Side-chain changes in a minibinder against an Mrr domain protein

The target is a restriction endonuclease type IV Mrr domain-containing protein from Candidatus Methanosuratincola.

Target sequence: MPPKLRGSGGWSGRAPTRGGSLRCPRSSRERRAVSSGPAFEGGYLMGLLKEVLERMERGIPAAGLVEGLCWKDFEGFAAEIFSENGFAVLRNLRFIAERRRYEIDVVAFQRPRAVLVDCKHWGMRAGKSSGIRDAAARQRLRAYHFEGKMVQIFPDAAEWGRASIIPVIVTLHQEAVTEHNGVFVVPIFKLNEFIDEVRCGIFDAKEVKLASLRRFQD

Starting binder sequence: MSNSTIIKVLIALFLGLMELKFKADQAEEKGDKKEKEKLEEKMEKLKEKMIKVIREFIKQEEKK

Folding the sequences together gives this model.
């Protein structure tokens, strides 16, 4: 049992609803509002469950059900897990930093933490360790640029003072690589355990002083 | 049963199904057909439980 959630060193990185009170900043390229808070089922979950039930009733084997789910909305399921744990969640966050476009599959906020999730639902086949390390490098870069945009993206964080930004890769299967350069690699079936560890421990992840991020006059 | 509790149960059942799938894939990679079939049987039994829980959840939600 590797992963040193608390021992990741000082790296990393260190955090728009629609129809709610929250407003997306106009300068944000694209932001998807997802439900936050306990016990909420949202339209996403109901739609997913009806589709899953239809497939089950047609006699699709359970193994095929898992495969189909992973291709259709693995990211949505990961987002729902964070939402059920009380995080405010954004999906498919897009932003521009230094003239480059970045996209983060799931961003989950719960004071004083922002968890940045890249979803990889690779099969059991060869090349995984190299692919995971490449994905970790890209997620680390996303986290680096996210630091400077965090308060613009999630204004409630302005009141936190400091934040821990935790870059994560969520996979379908348990991988041999469980952490690379401060980016955690977590199979989705252990995601609740990971979230519990995040909440219970103080990460040595890079902390960002949010008070030092200036509000820009637009 | 509250909707929050049902959702948590459904998530747990889905995660359990995903873990069983992973173990079955491991067994297949090792060539252990007997273990794979055993795990797939467990997955099918879990699917039967999931069907019942999902039907009840949808029925409750549609009454709202």
């Amino acid at each position: 049992m590797p992963p040193k959630l608390r021992g990741s060193g000082g790296w990393s990185g260190r955090a728009p609803t629609r129809g709610g009170s929250l407003r997306c900043p106009r300068s944000s390229r694209e932001r998807r509002a997802v439900s936050s808070g306990p016990a909420f089922e949202g339209g996403y979950l109901m739609g997913l469950l009806k589709e899953v039930l239809e497939r089950m009733e047609r006699g699709i084997p359970a193994a095929g059900l898992v495969e189909g789910l992973c291709w259709k909305d693995f990211e949505g399921f990961a987002a729902e897990i964070f939402s059920e744990n009380g995080f405010a969640v954004l999906r498919n966050l897009r932003f521009i930093a230094e003239r480059r476009r970045y996209e983060i599959d799931v961003v989950a906020f719960q004071r004083p933490r922002a968890v940045l999730v890249d979803c990889k639902h690779w099969g059991m086949r060869a090349g995984k360790s190299s692919g995971i390390r490449d994905a970790a490098a890209r997620q680390r870069l996303r986290a680096y640029h996210f630091e400077g945009k965090m308060v613009q993206i999630f204004p409630d964080a302005a009141e936190w003072g400091r934040a821990s930004i935790i870059p994560v890769i969520v996979t379908l299967h348990q991988e041999a690589v469980t952490e690379h350069n401060g980016v955690f690699v977590v199979p989705i079936f252990k995601l609740n355990e990971f979230i519990d560890e995040v909440r219970c421990g103080i990460f040595d992840a890079k902390e960002v002083k949010l008070a030092s991020l200036r509000r820009f006059q637009d | 049963m509250s909707n929050s509790t049902i959702i948590k149960v459904l998530i747990a059942l889905f995660l359990g199904l995903m873990e069983l799938k992973f173990k079955a894939d491991q067994a297949e990679e090792k060539g252990d057909k007997k273990e794979k079939e055993k795990l797939e049987e467990k997955m099918e039994k879990l699917k039967e439980k999931m069907i019942k829980v999902i039907r009840e959840f949808i029925k409750q939600e549609e009454k709202k």

All structures and binding outcomes here are computed predictions, not measurements.

Variant 1. Does M43F do anything to binding at all? Prediction: Yes, it weakens it greatly. In the starting sequence, which is the initial working design, Met43 on helix 2 rests against the target's Ala62 and Ala63. With phenylalanine there, the binder cannot be placed reliably on the target. A rigid ring may not fit where flexible methionine does, though there are no dependable contacts to confirm this. Met43 stays.

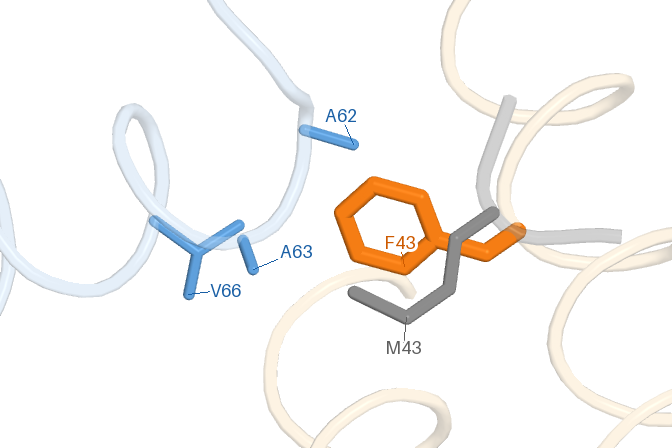
M43F near target Ala62, Ala63 and Val66, with the old side chain gray, the new one orange and target residues blue. Here and below, any dashes link polar atoms that lie close in one sampled model; the text follows the consensus of the predictions, so the two can differ.

Variant 2. Does pairing F22L with E61H improve binding, or is it a liability? Prediction: Neither; it is about neutral. On binder helix 1, Phe22 touches the target's Met124, His173, Gln174 and Phe189, while the smaller leucine keeps only Met124. Binder position 61 meets target Met46 either way. The pose shifts and binder Asn3 gains a hydrogen bond to target Glu80, which may offset the losses. Neither change is kept.

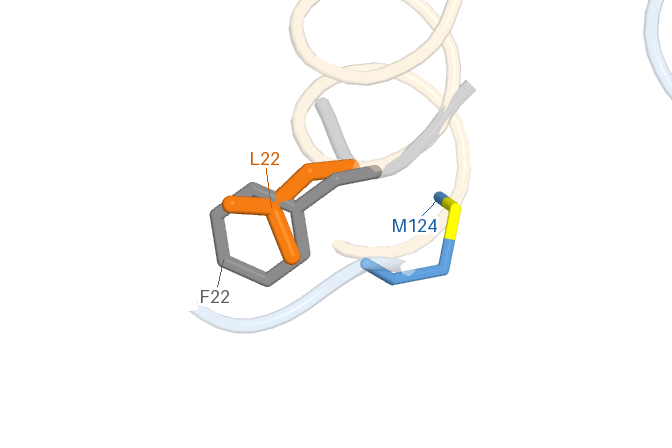
F22L beside target Met124, with the old binder laid onto the new pose.

Variant 3. With E19L, does the binder become less sticky toward the target? Prediction: Yes, less sticky. Binder Glu19, on helix 1, lies against target Phe189, whereas leucine only grazes the target's Leu172 and His173. Binder Leu15 also loses target Ile81. A more hydrophobic side chain apparently offers little when it finds no snug surface to cover. Glu19 stays.

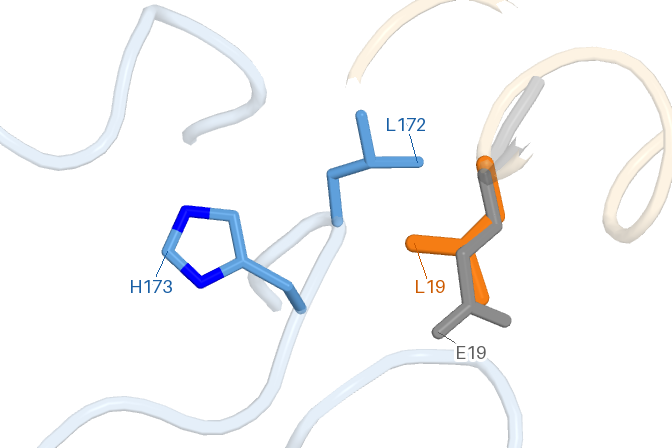
E19L near target Leu172 and His173, with the old binder overlaid on the new pose.

Variant 4. Were the binder to carry F22H and K47A, how would it fare relative to the working design? Prediction: Likely far worse. Binder Lys47, on helix 2, lies along the target's Met56 and Ala62 and hydrogen-bonds to its Ile60 backbone. Alanine loses that bond and hardly reaches the surface. In a shifted pose, binder His22 gives up the phenylalanine's contacts and just brushes target Trp122. Either change could be responsible, and both are dropped.

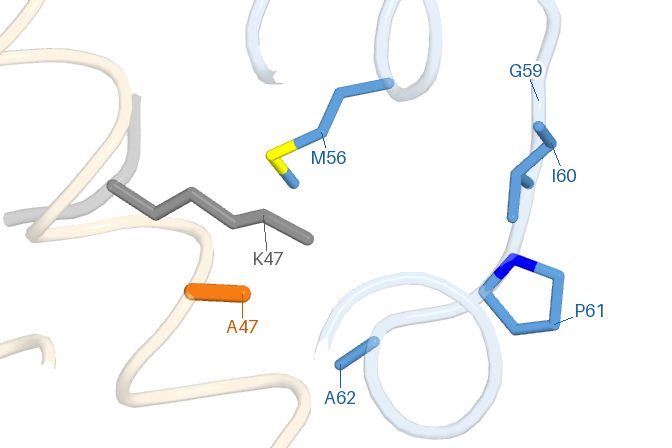
K47A beside target Met56, Ile60 and Ala62.

Variant 5. Is the F14D variant worse at binding than the working design? Prediction: No, they are comparable. Binder Phe14, on helix 1, sits among the target's hydrophobic Leu49, Val52, Leu69 and Phe77. With aspartate the pose moves, and the new residue hydrogen-bonds to the target backbone at Gly64, Val66 and Glu67, despite the nearby negative charge of Glu67. The tie may reflect a different way of docking more than tolerance for charge in the original patch. Phe14 stays.

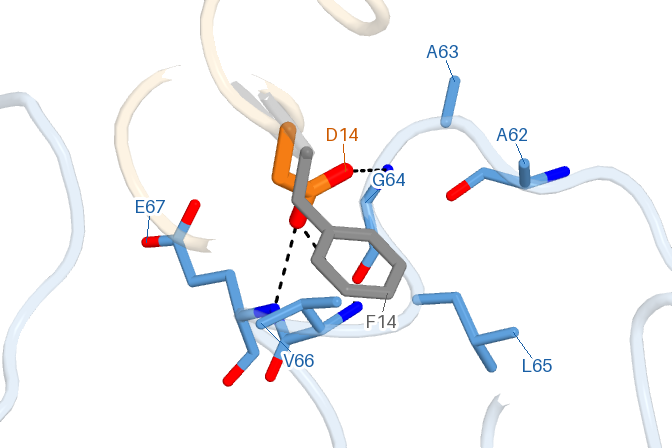
F14D near target Gly64, Val66 and Glu67, with the old binder overlaid on the new pose.

Variant 6. Do E19T and D25P together do anything to binding? Prediction: Yes, they weaken it severely. Binder Glu19 touches target Phe189, and binder Asp25 meets target Met124 and hydrogen-bonds to target His173. After the changes, no trustworthy arrangement emerges. Proline lacks a backbone amide hydrogen and branched threonine is a poor helix former, so helix 1 may be disturbed, but their effects cannot be separated. Both are discarded.

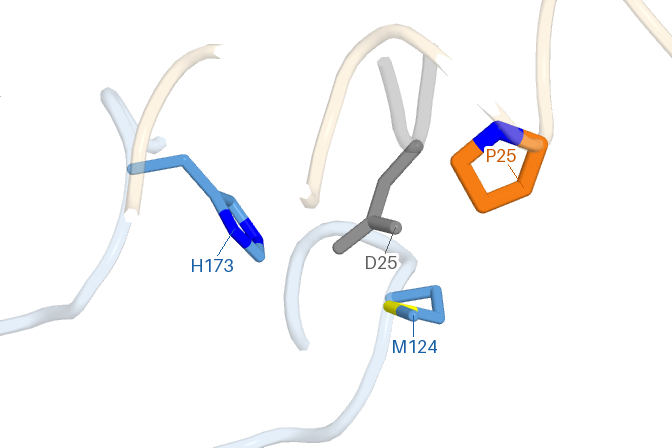
D25P near target Met124 and His173.

Variant 7. Does combining M18F and E61K improve binding, or is it a liability? Prediction: It improves binding. Binder Met18, on helix 1, touches the target's Leu69 and Phe77, while phenylalanine spans the target's Val66, Leu69, Leu172 and Ile188. The broad ring plausibly fills this hydrophobic patch better. Binder Lys61 keeps the contact with target Met46 but reverses the charge, so it may contribute too. Both changes enter the working design.

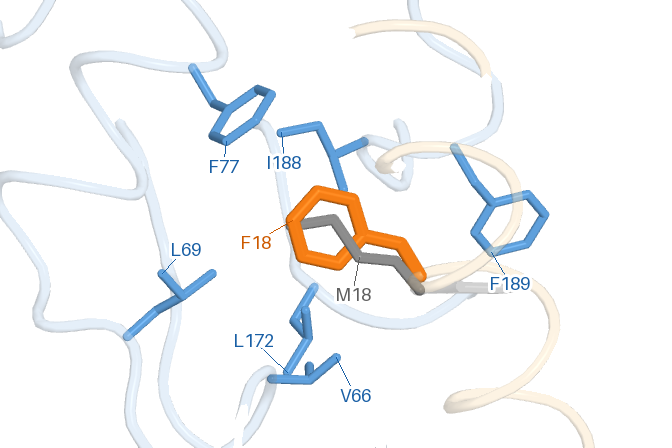
M18F among target Val66, Leu69, Phe77, Leu172, Ile188 and Phe189.

Variant 8. With K21Y, does the binder become less sticky toward the target? Prediction: No, it becomes stickier. Binder Lys21, on helix 1, contacts the target's Ala63, Val66 and Glu67, forming a salt bridge with the last. Tyrosine keeps these neighbors, replaces the bridge with a hydrogen bond and also reaches the target's Leu172 and His173. It seems to suit this mixed surface by offering both a ring and a polar tip. K21Y is carried forward.

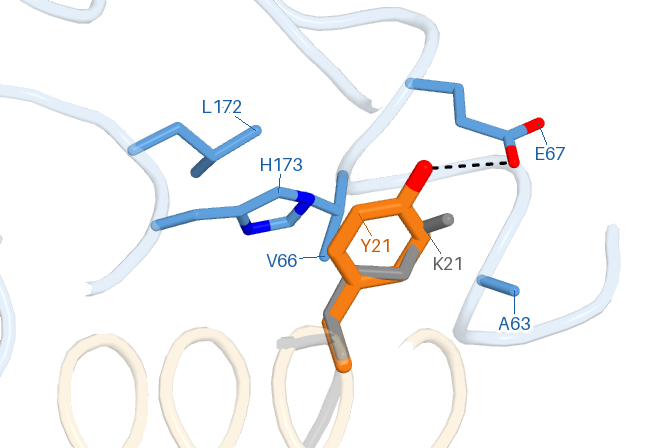
K21Y among target Ala63, Val66, Glu67, Leu172 and His173.

Variant 9. Were the binder to carry L15F, how would it fare relative to the working design? Prediction: Likely much worse. Binder Leu15, on helix 1, nestles against the target's Ile81, Ile188 and Phe189, of which phenylalanine retains only Phe189. Nearby binder Phe18 also loses the target's Phe77 and Ile188, both of which it touches in the working design. The ring is probably too bulky here and dislodges its neighbor. Leu15 stays.

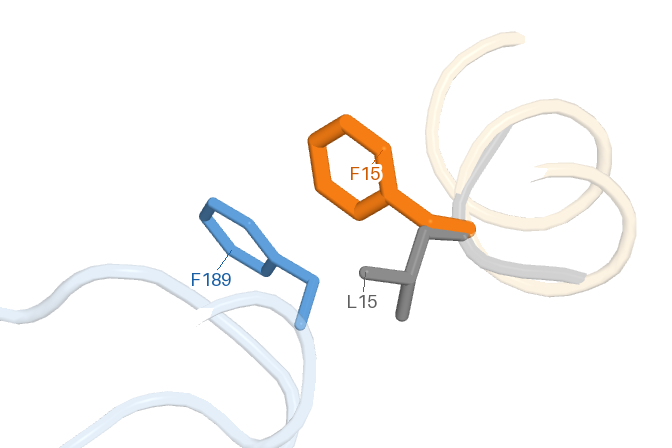
L15F beside target Phe189, with the old binder overlaid on the new pose.

Variant 10. Is the variant with I7L, L15F and D25R worse at binding than the working design? Prediction: Yes, far worse. Along binder helix 1, Leu7 trades the target's Leu45 and Glu80 for its Ile81, Phe15 again loses target Ile81 and Ile188, and Arg25 finds no lasting partner. L15F is very costly alone and could account for the result, leaving the other changes hard to judge. None is kept.

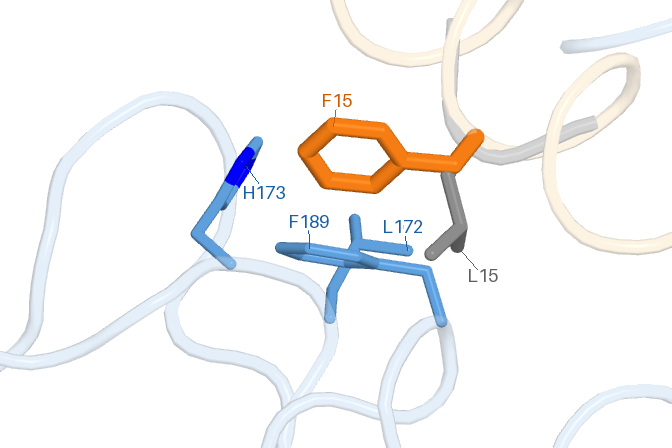
L15F near target Leu172, His173 and Phe189, with the old binder overlaid on the new pose.

Variant 11. Do Y21R and F22H have any effect on binding? Prediction: Yes, they weaken it sharply. Binder Arg21 forms a salt bridge with target Glu67 but lacks tyrosine's contacts with target Leu172 and His173. Binder His22 leaves the target's His173, Gln174 and Phe189 and only skims its Met124. The charge pair apparently cannot make up for the lost packing on these loops, although neither change is isolated. Both are dropped.

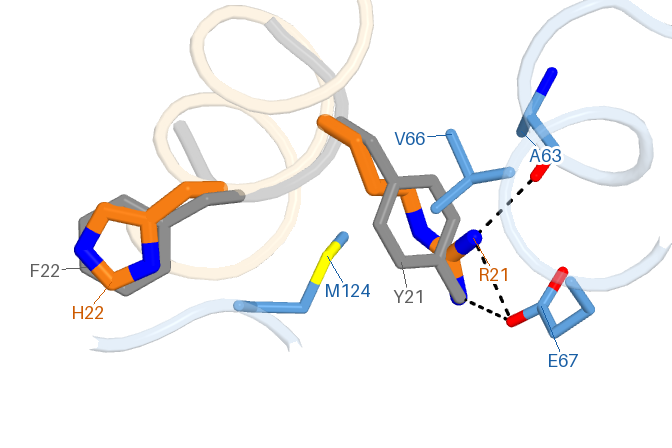
Y21R and F22H near target Ala63, Val66, Glu67 and Met124, with the old binder overlaid on the new pose.

Variant 12. Does K47A alone improve binding, or is it a liability? Prediction: It is a liability. Binder Lys47 runs along the target's Met56, Ala62 and Leu65 and hydrogen-bonds to its Ile60 backbone. Alanine keeps only the Met56 contact. Lysine likely serves a double purpose here, with its carbon chain covering hydrophobic surface while its amine reaches the backbone. Lys47 stays.

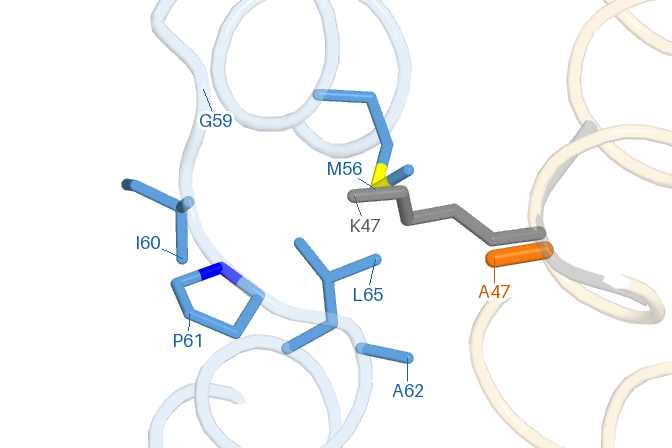
K47A beside target Met56, Ile60, Ala62 and Leu65.

Variant 13. With F18Y, E44I and I51R, does the binder become less sticky? Prediction: Yes, much less sticky. Binder Tyr18 hydrogen-bonds to the target's Val66 backbone but leaves its Leu69, Phe77 and Ile188 as the pose shifts. On binder helix 2, Ile44 loses glutamate's hydrogen bond to the target's Ala62 backbone, and Arg51 loses target Leu53. Both adding polar groups to hydrophobic patches and removing a hydrogen bond could hurt. The working design is unchanged.

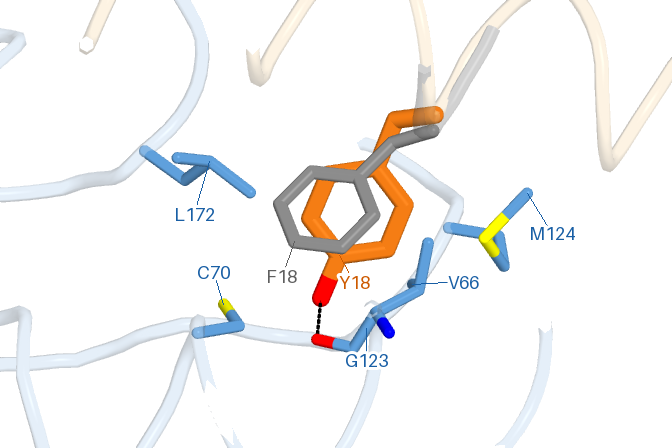
F18Y near target Val66, Cys70, Met124 and Leu172, with the old binder overlaid on the new pose.

Variant 14. How would a binder carrying L17V, F22A and K47I fare relative to the working design? Prediction: Likely far worse. The shorter binder Val17 scarcely reaches target Val66, and binder Ala22 loses target Gln174 and Phe189. Binder Ile47 preserves lysine's packing but not its hydrogen bond, and binder Tyr21 loses its bond to target Glu67. These losses may add up, with no single change identifiable as the cause. None is kept.

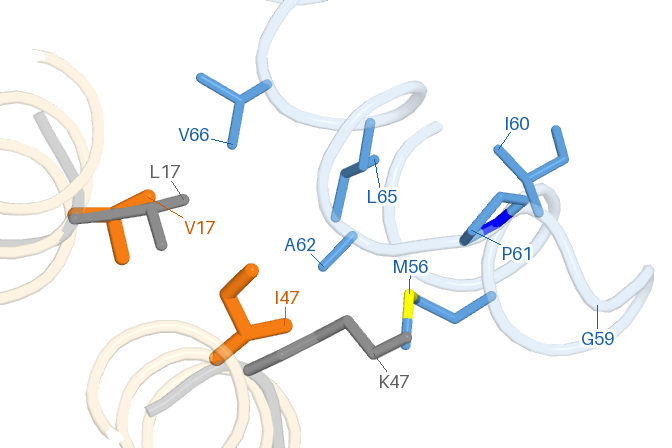
K47I and L17V near target Met56, Ile60, Ala62, Leu65 and Val66.

Variant 15. Is the variant with E19Q and M43N worse at binding than the working design? Prediction: Yes, much worse. Binder Gln19 still touches target Phe189. Binder Asn43 keeps target Ala62 but loses Ala63, and binder Phe18 loses target Phe77. Short, polar asparagine may cover the alanines poorly, or the charge at binder position 19 may matter, but these modest contact differences do not explain so large a drop. Both changes are discarded.

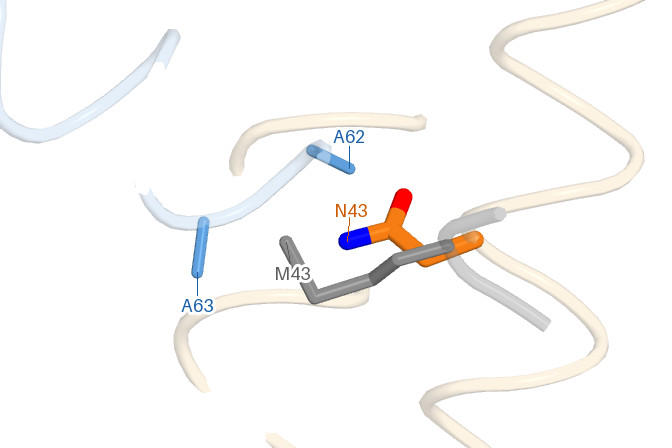
M43N beside target Ala62 and Ala63.

Variant 16. Does D25S do anything to binding at all? Prediction: Not really; it is about neutral. Binder Asp25 touches target Met124 and hydrogen-bonds to target His173, whereas serine makes only a glancing contact with His173. That hydrogen bond seems to add little, perhaps because water can satisfy the same groups. Asp25 stays.

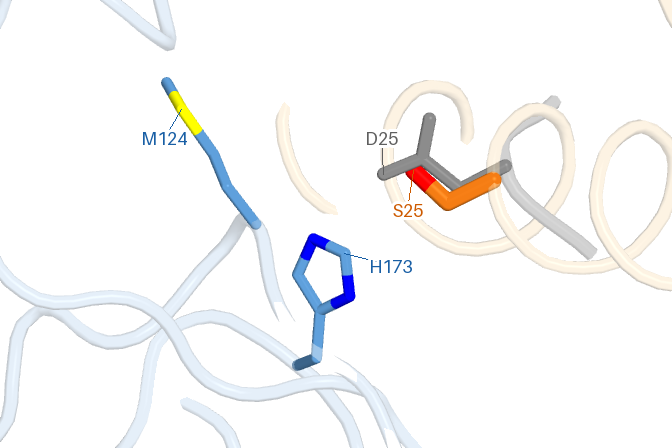
D25S near target Met124 and His173.

Variant 17. Does E41A improve binding, or is it a liability? Prediction: Neither; it is roughly neutral. Position 41 on binder helix 2 makes no consistent contact with the target as glutamate or as alanine, which probably explains why removing its charge matters so little. Glu41 stays.

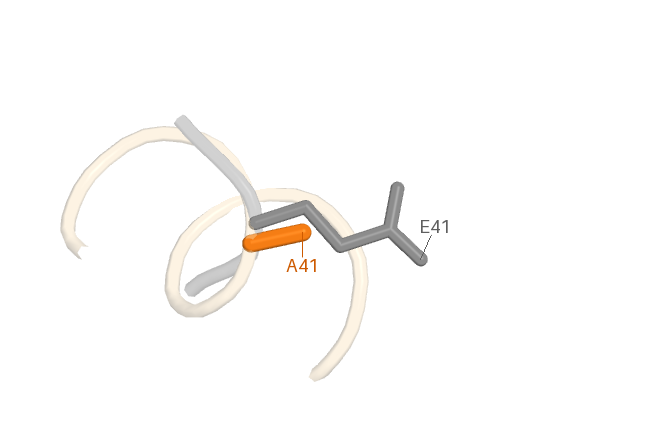
E41A, with no target residue close enough to be drawn.

Variant 18. With I7W, F22H and A24F, does the binder become less sticky? Prediction: No, it becomes stickier. All three changes lie on binder helix 1. Trp7 keeps isoleucine's contacts with target Leu45 and Glu80, exchanges target Glu84 for Phe40 and adds a hydrogen bond to Glu80. Binder Phe24 reaches target Ala63, where alanine has no steady contact. Binder His22 retains the target's His173, Gln174 and Phe189 and hydrogen-bonds to His173. Histidine loses these contacts in variants 4 and 11, so its fit appears to depend on the accompanying changes. Added ring surface and hydrogen bonds plausibly explain the gain, but no change can be credited alone. All three are carried forward.

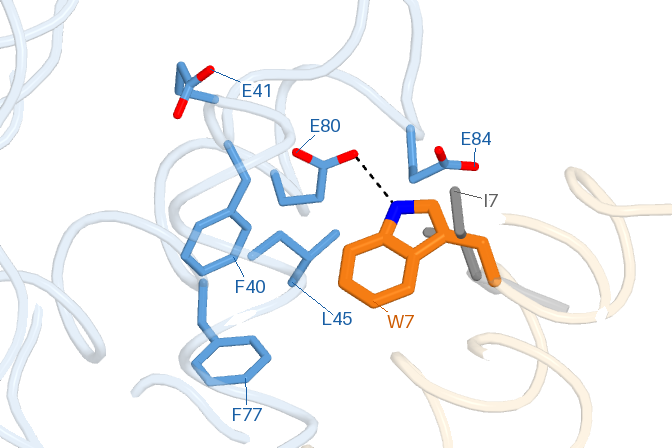
I7W near target Phe40, Leu45, Phe77, Glu80 and Glu84.

The best design overall is variant 18, which carries I7W, M18F, K21Y, F22H, A24F and E61K. It is predicted to bind far better than the starting design, with a confidently modelled interface.

Final binder sequence: MSNSTIWKVLIALFLGLFELYHKFDQAEEKGDKKEKEKLEEKMEKLKEKMIKVIREFIKQKEKK

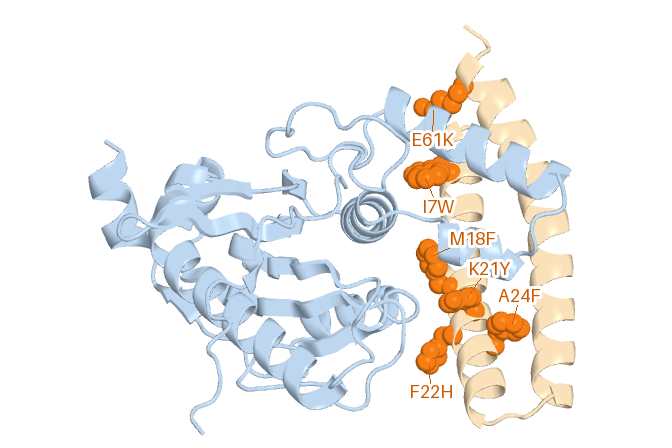
The whole final complex, with the target pale blue, the binder pale orange and side chains that differ from the start as orange spheres.

For this target, the predictions favor a closely fitted hydrophobic face supported by side chains that both pack and hydrogen-bond. On binder helix 1, they favor leucine at 15 against target Ile81 and Ile188, and tyrosine at 21 to link target Glu67 with Leu172 and His173. Phenylalanine at 18 and 24, tryptophan at 7 and histidine at 22 are favored too, though only as parts of combined changes.

On binder helix 2, the predictions favor flexible methionine at 43 and a long hydrogen-bond donor, lysine, at 47. The binder's Met50, Ile51, Ile54, Phe57 and Ile58 cover the target's helical surface from Leu45 to Met56, flanked by salt bridges from binder Arg55 to target Glu57 and binder Glu62 to target Lys50. None of these covering or bridging residues is tested alone.

The predictions argue against a bulky ring at binder positions 15 or 43, trimming Lys47 to alanine, and replacing Glu19 with leucine. Serine at 25 and alanine at 41 are tolerated. Aspartate at 14 and leucine at 22 appear in comparable designs only with a shifted pose, so they should not be assumed to preserve the same interface.